Fitting a nanobody to a bacterial thioesterase domain

The starting design is a 123-residue nanobody that sits across helices, strands and loops of a putative thioesterase domain-containing protein from Gammaproteobacteria. All structures here are modeled, so every effect on binding is a prediction, not a measurement.

Target sequence: MNGQQQQRLQAFSQQAITAIPLLQSMDVRFTAFSDYSLRVDMPLAPNINDKNTGFGGSIVALATTAGWAMLQLLMQGLSRDYQVLIVESHIRYLAPVTANCYALASVTESAMCAFYKMLNQRGSGRMTIQTGIEQDGRQLAVFTGTYKVTQRLPG

Starting nanobody: DVQLVESGGGLVQPGGSLRLSCVASGFTFSDSAVGWVRQAPGKGLEWVSAIVLFGLKVYADSVEGRFAISRDNAKNTLYLQMNRLKPEDTAVYYCAKELFYIIRTGEVSVDIAGQGTQVTVSS

Numbering is sequential along each chain, with no antibody scheme. In the nanobody's second binding loop, CDR2, Leu53 meets target Phe33 and Leu74, while Phe54 lies against target Phe33, Ser34, Tyr36 and Met112. Binder Trp47, Val52, Leu56 and Val58 line the target's helical stretch from Glu109 to Gln121, where binder Asp61 and Glu64 form salt bridges with Lys117. Asp31 in CDR1 touches target Gln4. In CDR3, Phe100 rests on target Leu78 and Ile102 on target Gln151.

Each candidate makes its swaps in the template, the best nanobody so far.

The first candidate, Phe54→Met + Leu56→Phe, is disfavored by the calculation. It trades the ring beside target Phe33 and Tyr36 for a flexible chain, and adds a ring where leucine met target Glu109, Met112, Cys113 and Tyr116. No reliable pose emerges, but staying hydrophobic does not appear to be enough.

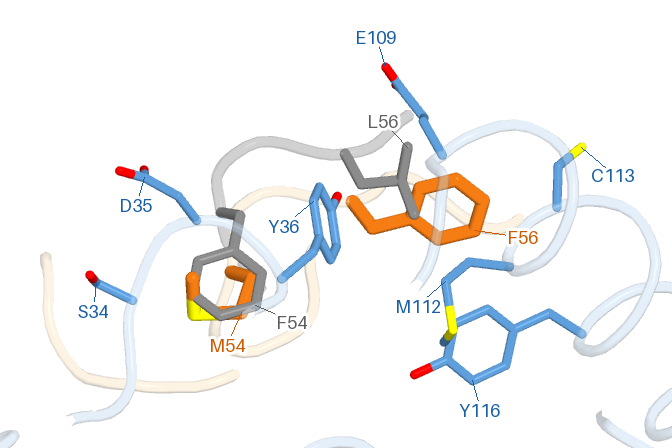
Phe54→Met + Leu56→Phe near target Tyr36, Met112 and Tyr116, with old side chains gray, new ones orange and target residues blue. Dashes in these pictures mark polar contacts in a single prediction; some don't hold up in repeat predictions, and the text doesn't count them.

With Phe54→Gly + Ile102→Asp, predicted binding is much weaker. Glycine removes the aromatic side chain entirely, and aspartate puts a charge where isoleucine touched target Gln151 and shared a backbone hydrogen bond with it. The model cannot place this candidate with confidence. Lost nonpolar surface at either site could be responsible.

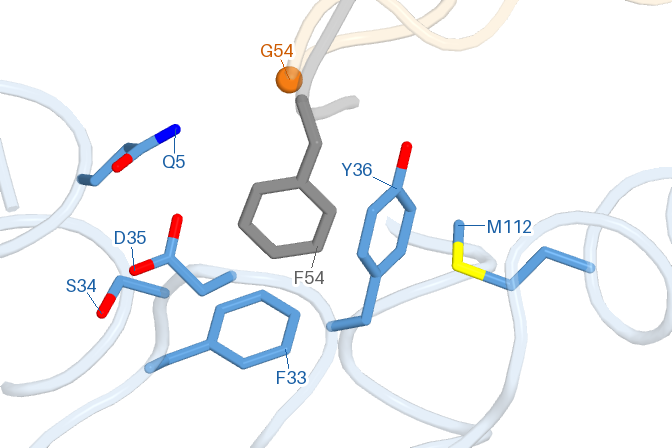
Phe54→Gly, laid onto the template's pose, near target Phe33, Tyr36 and Met112.

Leu56→Lys + Ile102→Trp is expected to reduce affinity sharply. Lysine brings a charge to leucine's place against target Met112, Cys113 and Tyr116, while tryptophan needs much more room beside target Gln151. Either could be costly, and there is no dependable pose to inspect.

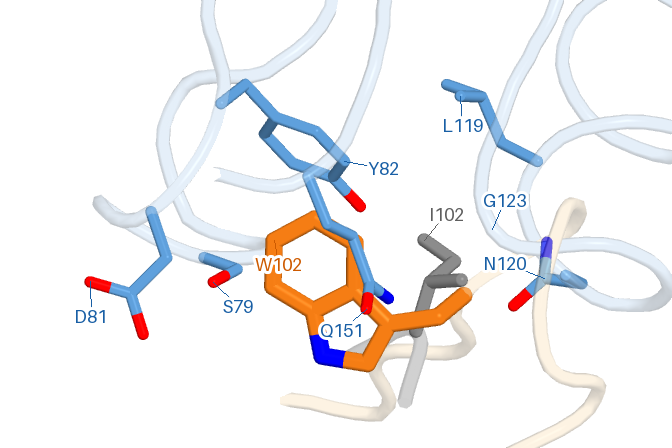
Ile102→Trp, laid onto the template's pose, near target Asn120, Gly123 and Gln151.

The pair Val52→Met + Tyr59→Ile is computed to be unfavorable. Valine lay against target Tyr116, whereas the binder's tyrosine only grazed target Lys117. The longer methionine may crowd the helix, though the new arrangement is uncertain and the two effects cannot be separated.

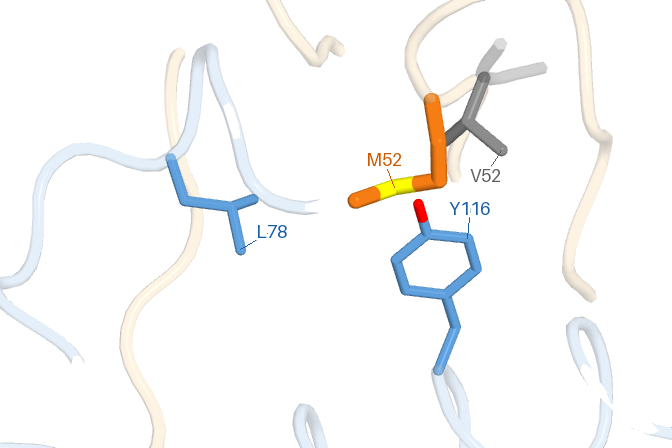
Val52→Met beside target Leu78 and Tyr116.

Val52→Ala, on its own, gives weaker predicted binding. Alanine lacks the branches with which valine reached target Tyr116, and the complex is no longer modeled convincingly. Together with the methionine result, this suggests a space suited to a side chain of about valine's size.

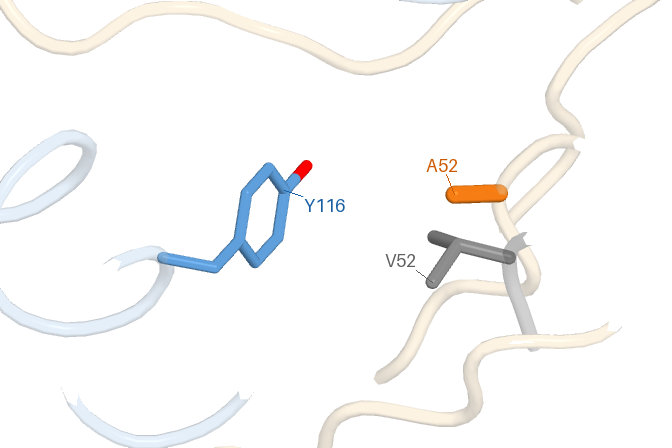
Val52→Ala beside target Tyr116.

Next comes Leu53→Ile + Phe54→Val, which the calculation disfavors. The original pair covered target Phe33, Ser34, Tyr36, Leu74 and Met112. Both replacements branch close to the backbone, and valine is much smaller than phenylalanine, so they may cover this patch poorly. Their own contacts cannot be assigned reliably.

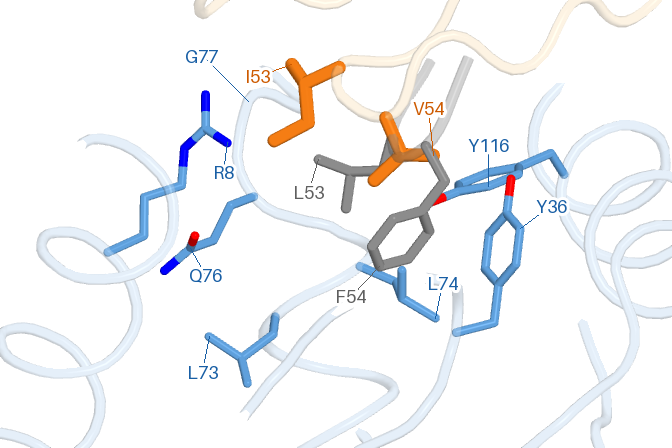
Leu53→Ile + Phe54→Val near target Tyr36, Leu74 and Tyr116.

For Glu98→Gln + Tyr101→Phe, predicted binding is stronger. Glutamate only brushed target Gly77, and glutamine settles against it. Tyrosine had no consistent partner, but phenylalanine reaches target Leu78, Leu119 and Gln151. Dropping the hydroxyl plausibly makes the ring easier to bury among leucines, although neither swap is tested alone. This candidate becomes the template.

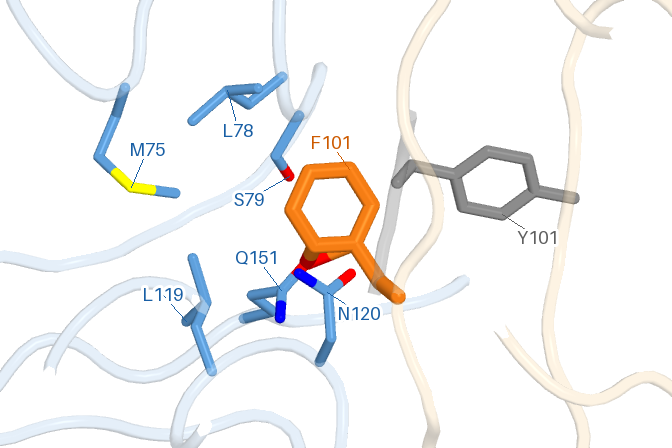
Tyr101→Phe near target Leu78, Leu119 and Gln151.

On that template, Leu53→Thr + Asp111→Tyr is expected to reduce affinity. Threonine is smaller and more polar than the leucine that met target Phe33 and Leu74, and tyrosine cannot keep aspartate's salt bridge to target Arg80. Both losses are plausible causes, but the pose is too uncertain to say more.

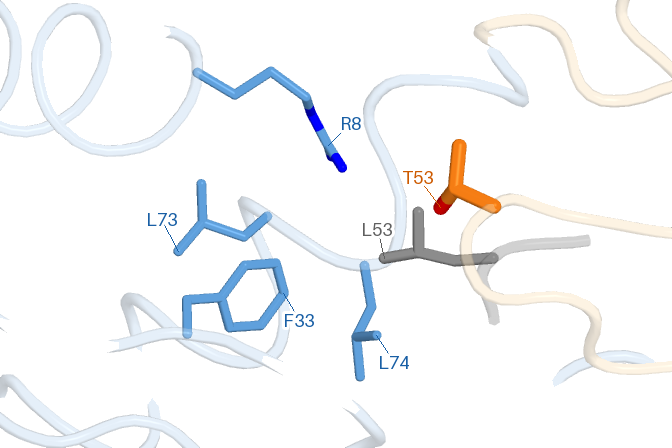
Leu53→Thr near target Arg8, Phe33, Leu73 and Leu74.

Leu53→Pro is strongly disfavored by the calculation. Proline lacks leucine's reach toward target Phe33 and Leu74, and it also restricts the backbone and removes an amide hydrogen. With no trustworthy pose, a distorted CDR2 remains a reasonable guess.

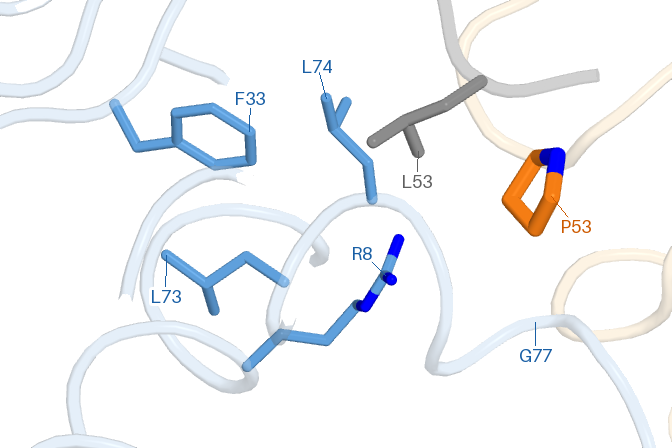
Leu53→Pro near target Phe33, Leu74 and Gly77.

Ala33→Gln + Gln98→Glu is computed to be favorable. Alanine lightly touched target Gly77 and Leu78, and the longer glutamine skims target Leu74, Gln76, Leu78 and Tyr116. The restored glutamate moves from target Gly77 to Leu78 and hydrogen-bonds to the backbone of Ser79, suggesting that this loop welcomes polar partners. As the pose shifts, binder Trp47 gains target Gln121 and binder Val58 gains target Lys117, while binder Phe101 loses target Leu119. Both swaps enter the template, with the credit unresolved.

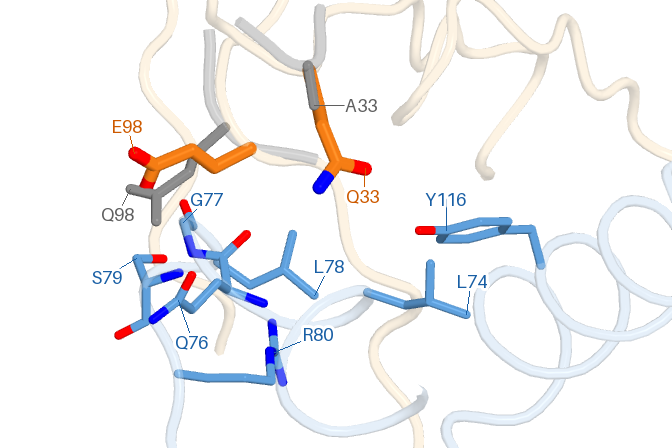
Ala33→Gln + Gln98→Glu near target Gln76, Gly77, Leu78 and Ser79.

With Val52→Arg, predicted binding is far weaker. A long, charged side chain replaces the compact one against target Tyr116, and no convincing complex results. Arginine is probably hard both to fit and to bury here, in keeping with a small nonpolar space.

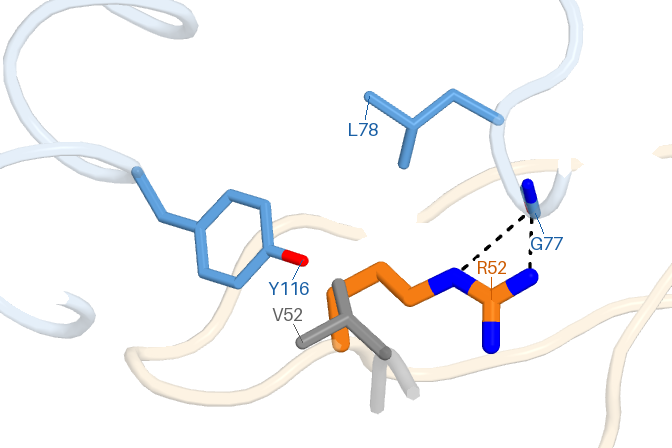
Val52→Arg near target Gly77, Leu78 and Tyr116.

Leu99→Tyr is expected to enhance affinity greatly. Leucine made only glancing contact with target Asn120. In a shifted pose, tyrosine lies along target Gly77, Leu78, Ser79 and Arg80, and its backbone hydrogen-bonds to that of Gly77. The broad ring seems well suited to covering this loop. Binder Phe101 picks up target Leu78 and binder Asp111 regains its salt bridge to target Arg80, while binder Trp47 and Val58 give up some helix contacts. This is the new template.

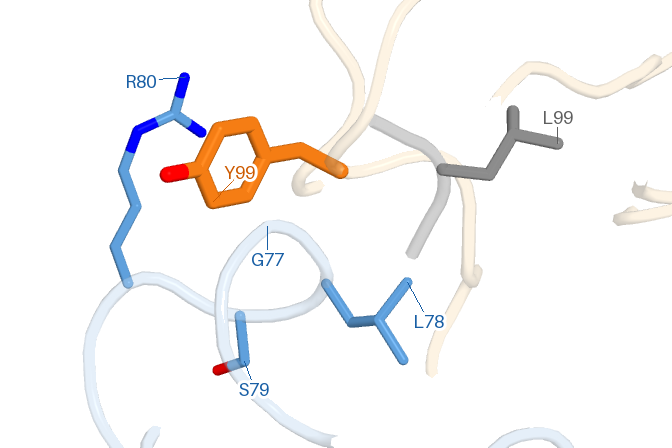
Leu99→Tyr along target Gly77 to Arg80, with the old binder laid onto the new pose.

Tyr99→Gln comes out as unfavorable in the calculation. Glutamine still touches target Gly77 and Leu78, but loses Ser79, Arg80 and the backbone hydrogen bond. Binder Gln33 also loses a hydrogen bond that it makes in the template to the backbone of target Gln76. The ring apparently helps hold nearby groups in position.

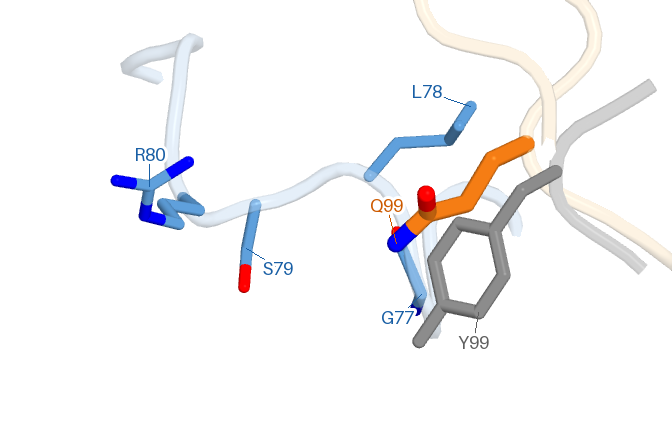
Tyr99→Gln beside target Gly77, Leu78, Ser79 and Arg80.

Leu53→Ile + Asp111→Asn weakens predicted binding. Isoleucine keeps target Phe33 but exchanges Leu74 for Gln5 and Tyr116. Neutral asparagine loses the salt bridge to target Arg80 and finds no lasting substitute. Binder Trp47 and Asp61 gain helix contacts, yet binder Tyr99 parts from target Ser79 and binder Ile103 from target Gly123. The missing charge may matter, but so may the altered branching.

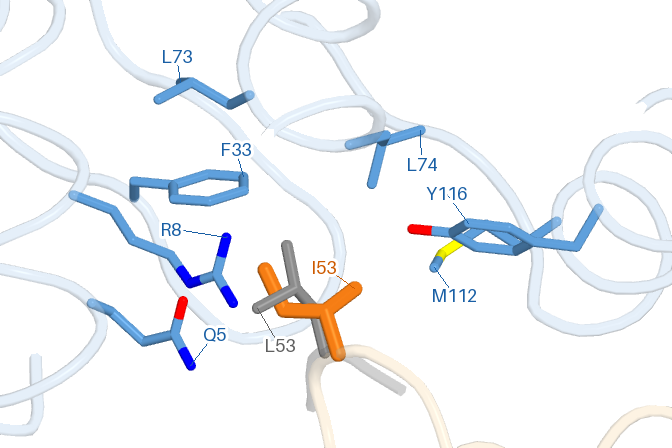
Leu53→Ile near target Gln5, Phe33, Leu74 and Tyr116.

Phe54→Leu + Tyr99→Ser is computed to be highly unfavorable. In the template, phenylalanine spans target Gln5, Phe33 through Tyr36, and Met112, of which leucine retains only Tyr36. Serine offers a hydrogen bond to target Ser79 in place of tyrosine's broad coverage. The pose shifts, separating binder Phe101 from target Leu78 and binder Asp111 from target Arg80. Removing both rings likely loosens two separate anchors.

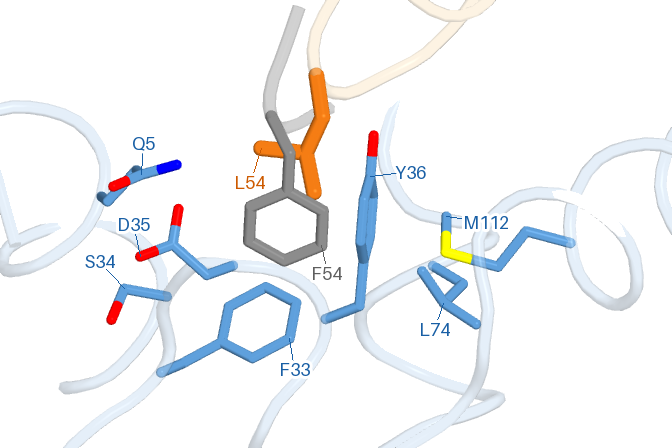
Phe54→Leu near target Phe33, Tyr36 and Met112.

Ile103→Glu is expected to reduce affinity. Isoleucine touched target Gly123 and Gln151, and glutamate keeps only Gly123. The nanobody shifts, gaining contacts with target Gln121 and bringing its Phe100 against target Ser79, but its Tyr99 loses target Gly77 and Ser79, along with the backbone hydrogen bond. Part of the cost may therefore arise away from the swap itself.

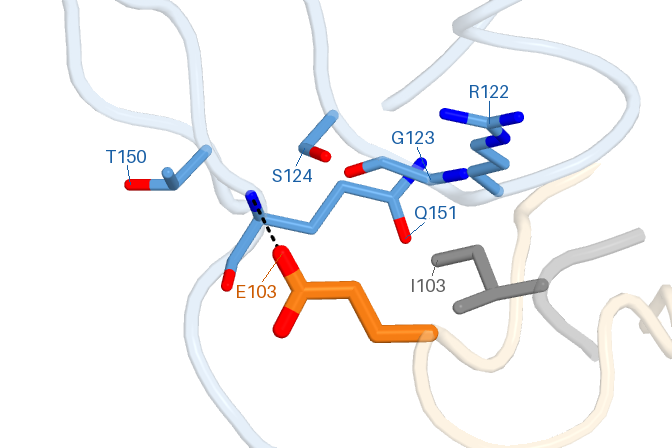
Ile103→Glu near target Gly123 and Gln151, with the old binder laid onto the new pose.

For Tyr59→Ala + Tyr99→Glu, predicted binding is weaker. Position 59 hardly reaches target Lys117 with either side chain, while glutamate keeps only target Leu78 from tyrosine's footprint. Binder Gln33 loses its hydrogen bond, and binder Phe100 and Ile103 also lose contacts. New contacts from binder Leu53 and Leu56 to target Tyr36, and from Leu56 to target Tyr116, apparently fail to compensate. Position 99 is the likelier cause, given the earlier result for Tyr99→Gln alone.

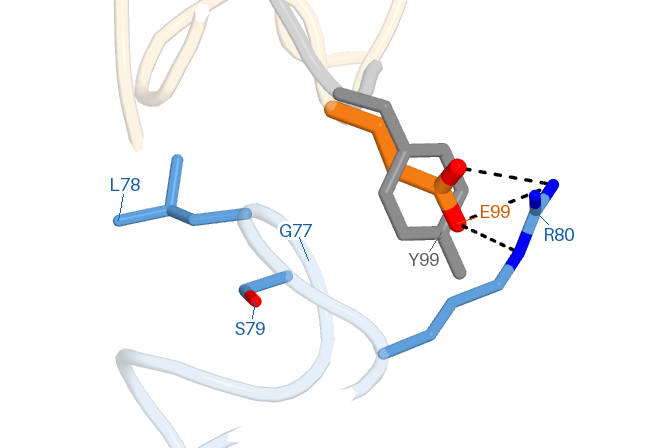
Tyr99→Glu beside target Gly77, Leu78, Ser79 and Arg80.

The best design overall carries Ala33→Gln + Leu99→Tyr + Tyr101→Phe, with position 98 back at its original glutamate. Its predicted binding is much stronger than the starting design's, and its interface is modeled with confidence.

Best nanobody: DVQLVESGGGLVQPGGSLRLSCVASGFTFSDSQVGWVRQAPGKGLEWVSAIVLFGLKVYADSVEGRFAISRDNAKNTLYLQMNRLKPEDTAVYYCAKEYFFIIRTGEVSVDIAGQGTQVTVSS

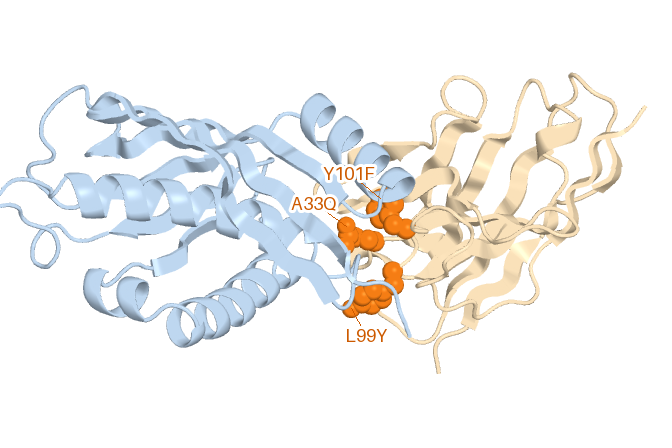
The whole final complex, with the target pale blue, the binder pale orange and the side chains of binder Gln33, Tyr99 and Phe101 as orange spheres.

Against this target, the predictions favor a hydrophobic CDR2 of a particular shape: compact Val52 against target Tyr116, Leu53 against target Phe33 and Leu74, aromatic Phe54 across target Phe33 to Tyr36, and Leu56 on the helix. Positions 54 and 56 change only in paired swaps, so their individual preferences are less certain. Binder Trp47, Val58 and the acidic Asp61 and Glu64 complete the helix contact, though they are never varied.

Along the target's Gln76 to Arg80 loop, the clearest computed preference is for tyrosine at binder position 99. The favored design surrounds it with a hydrogen-bonding Gln33, nonpolar rings at 100 and 101 against target Leu78, and a negative charge at 111 for target Arg80. Hydrophobic Ile103 extends the binder's contact to target Gly123 and Gln151.

The predictions argue against shrinking or charging binder position 52, placing proline at 53, giving up the rings at 54 and 99, putting an acid at 103 and, more tentatively, neutralizing 111. They also warn that a swap which looks conservative can disturb contacts well beyond its own position.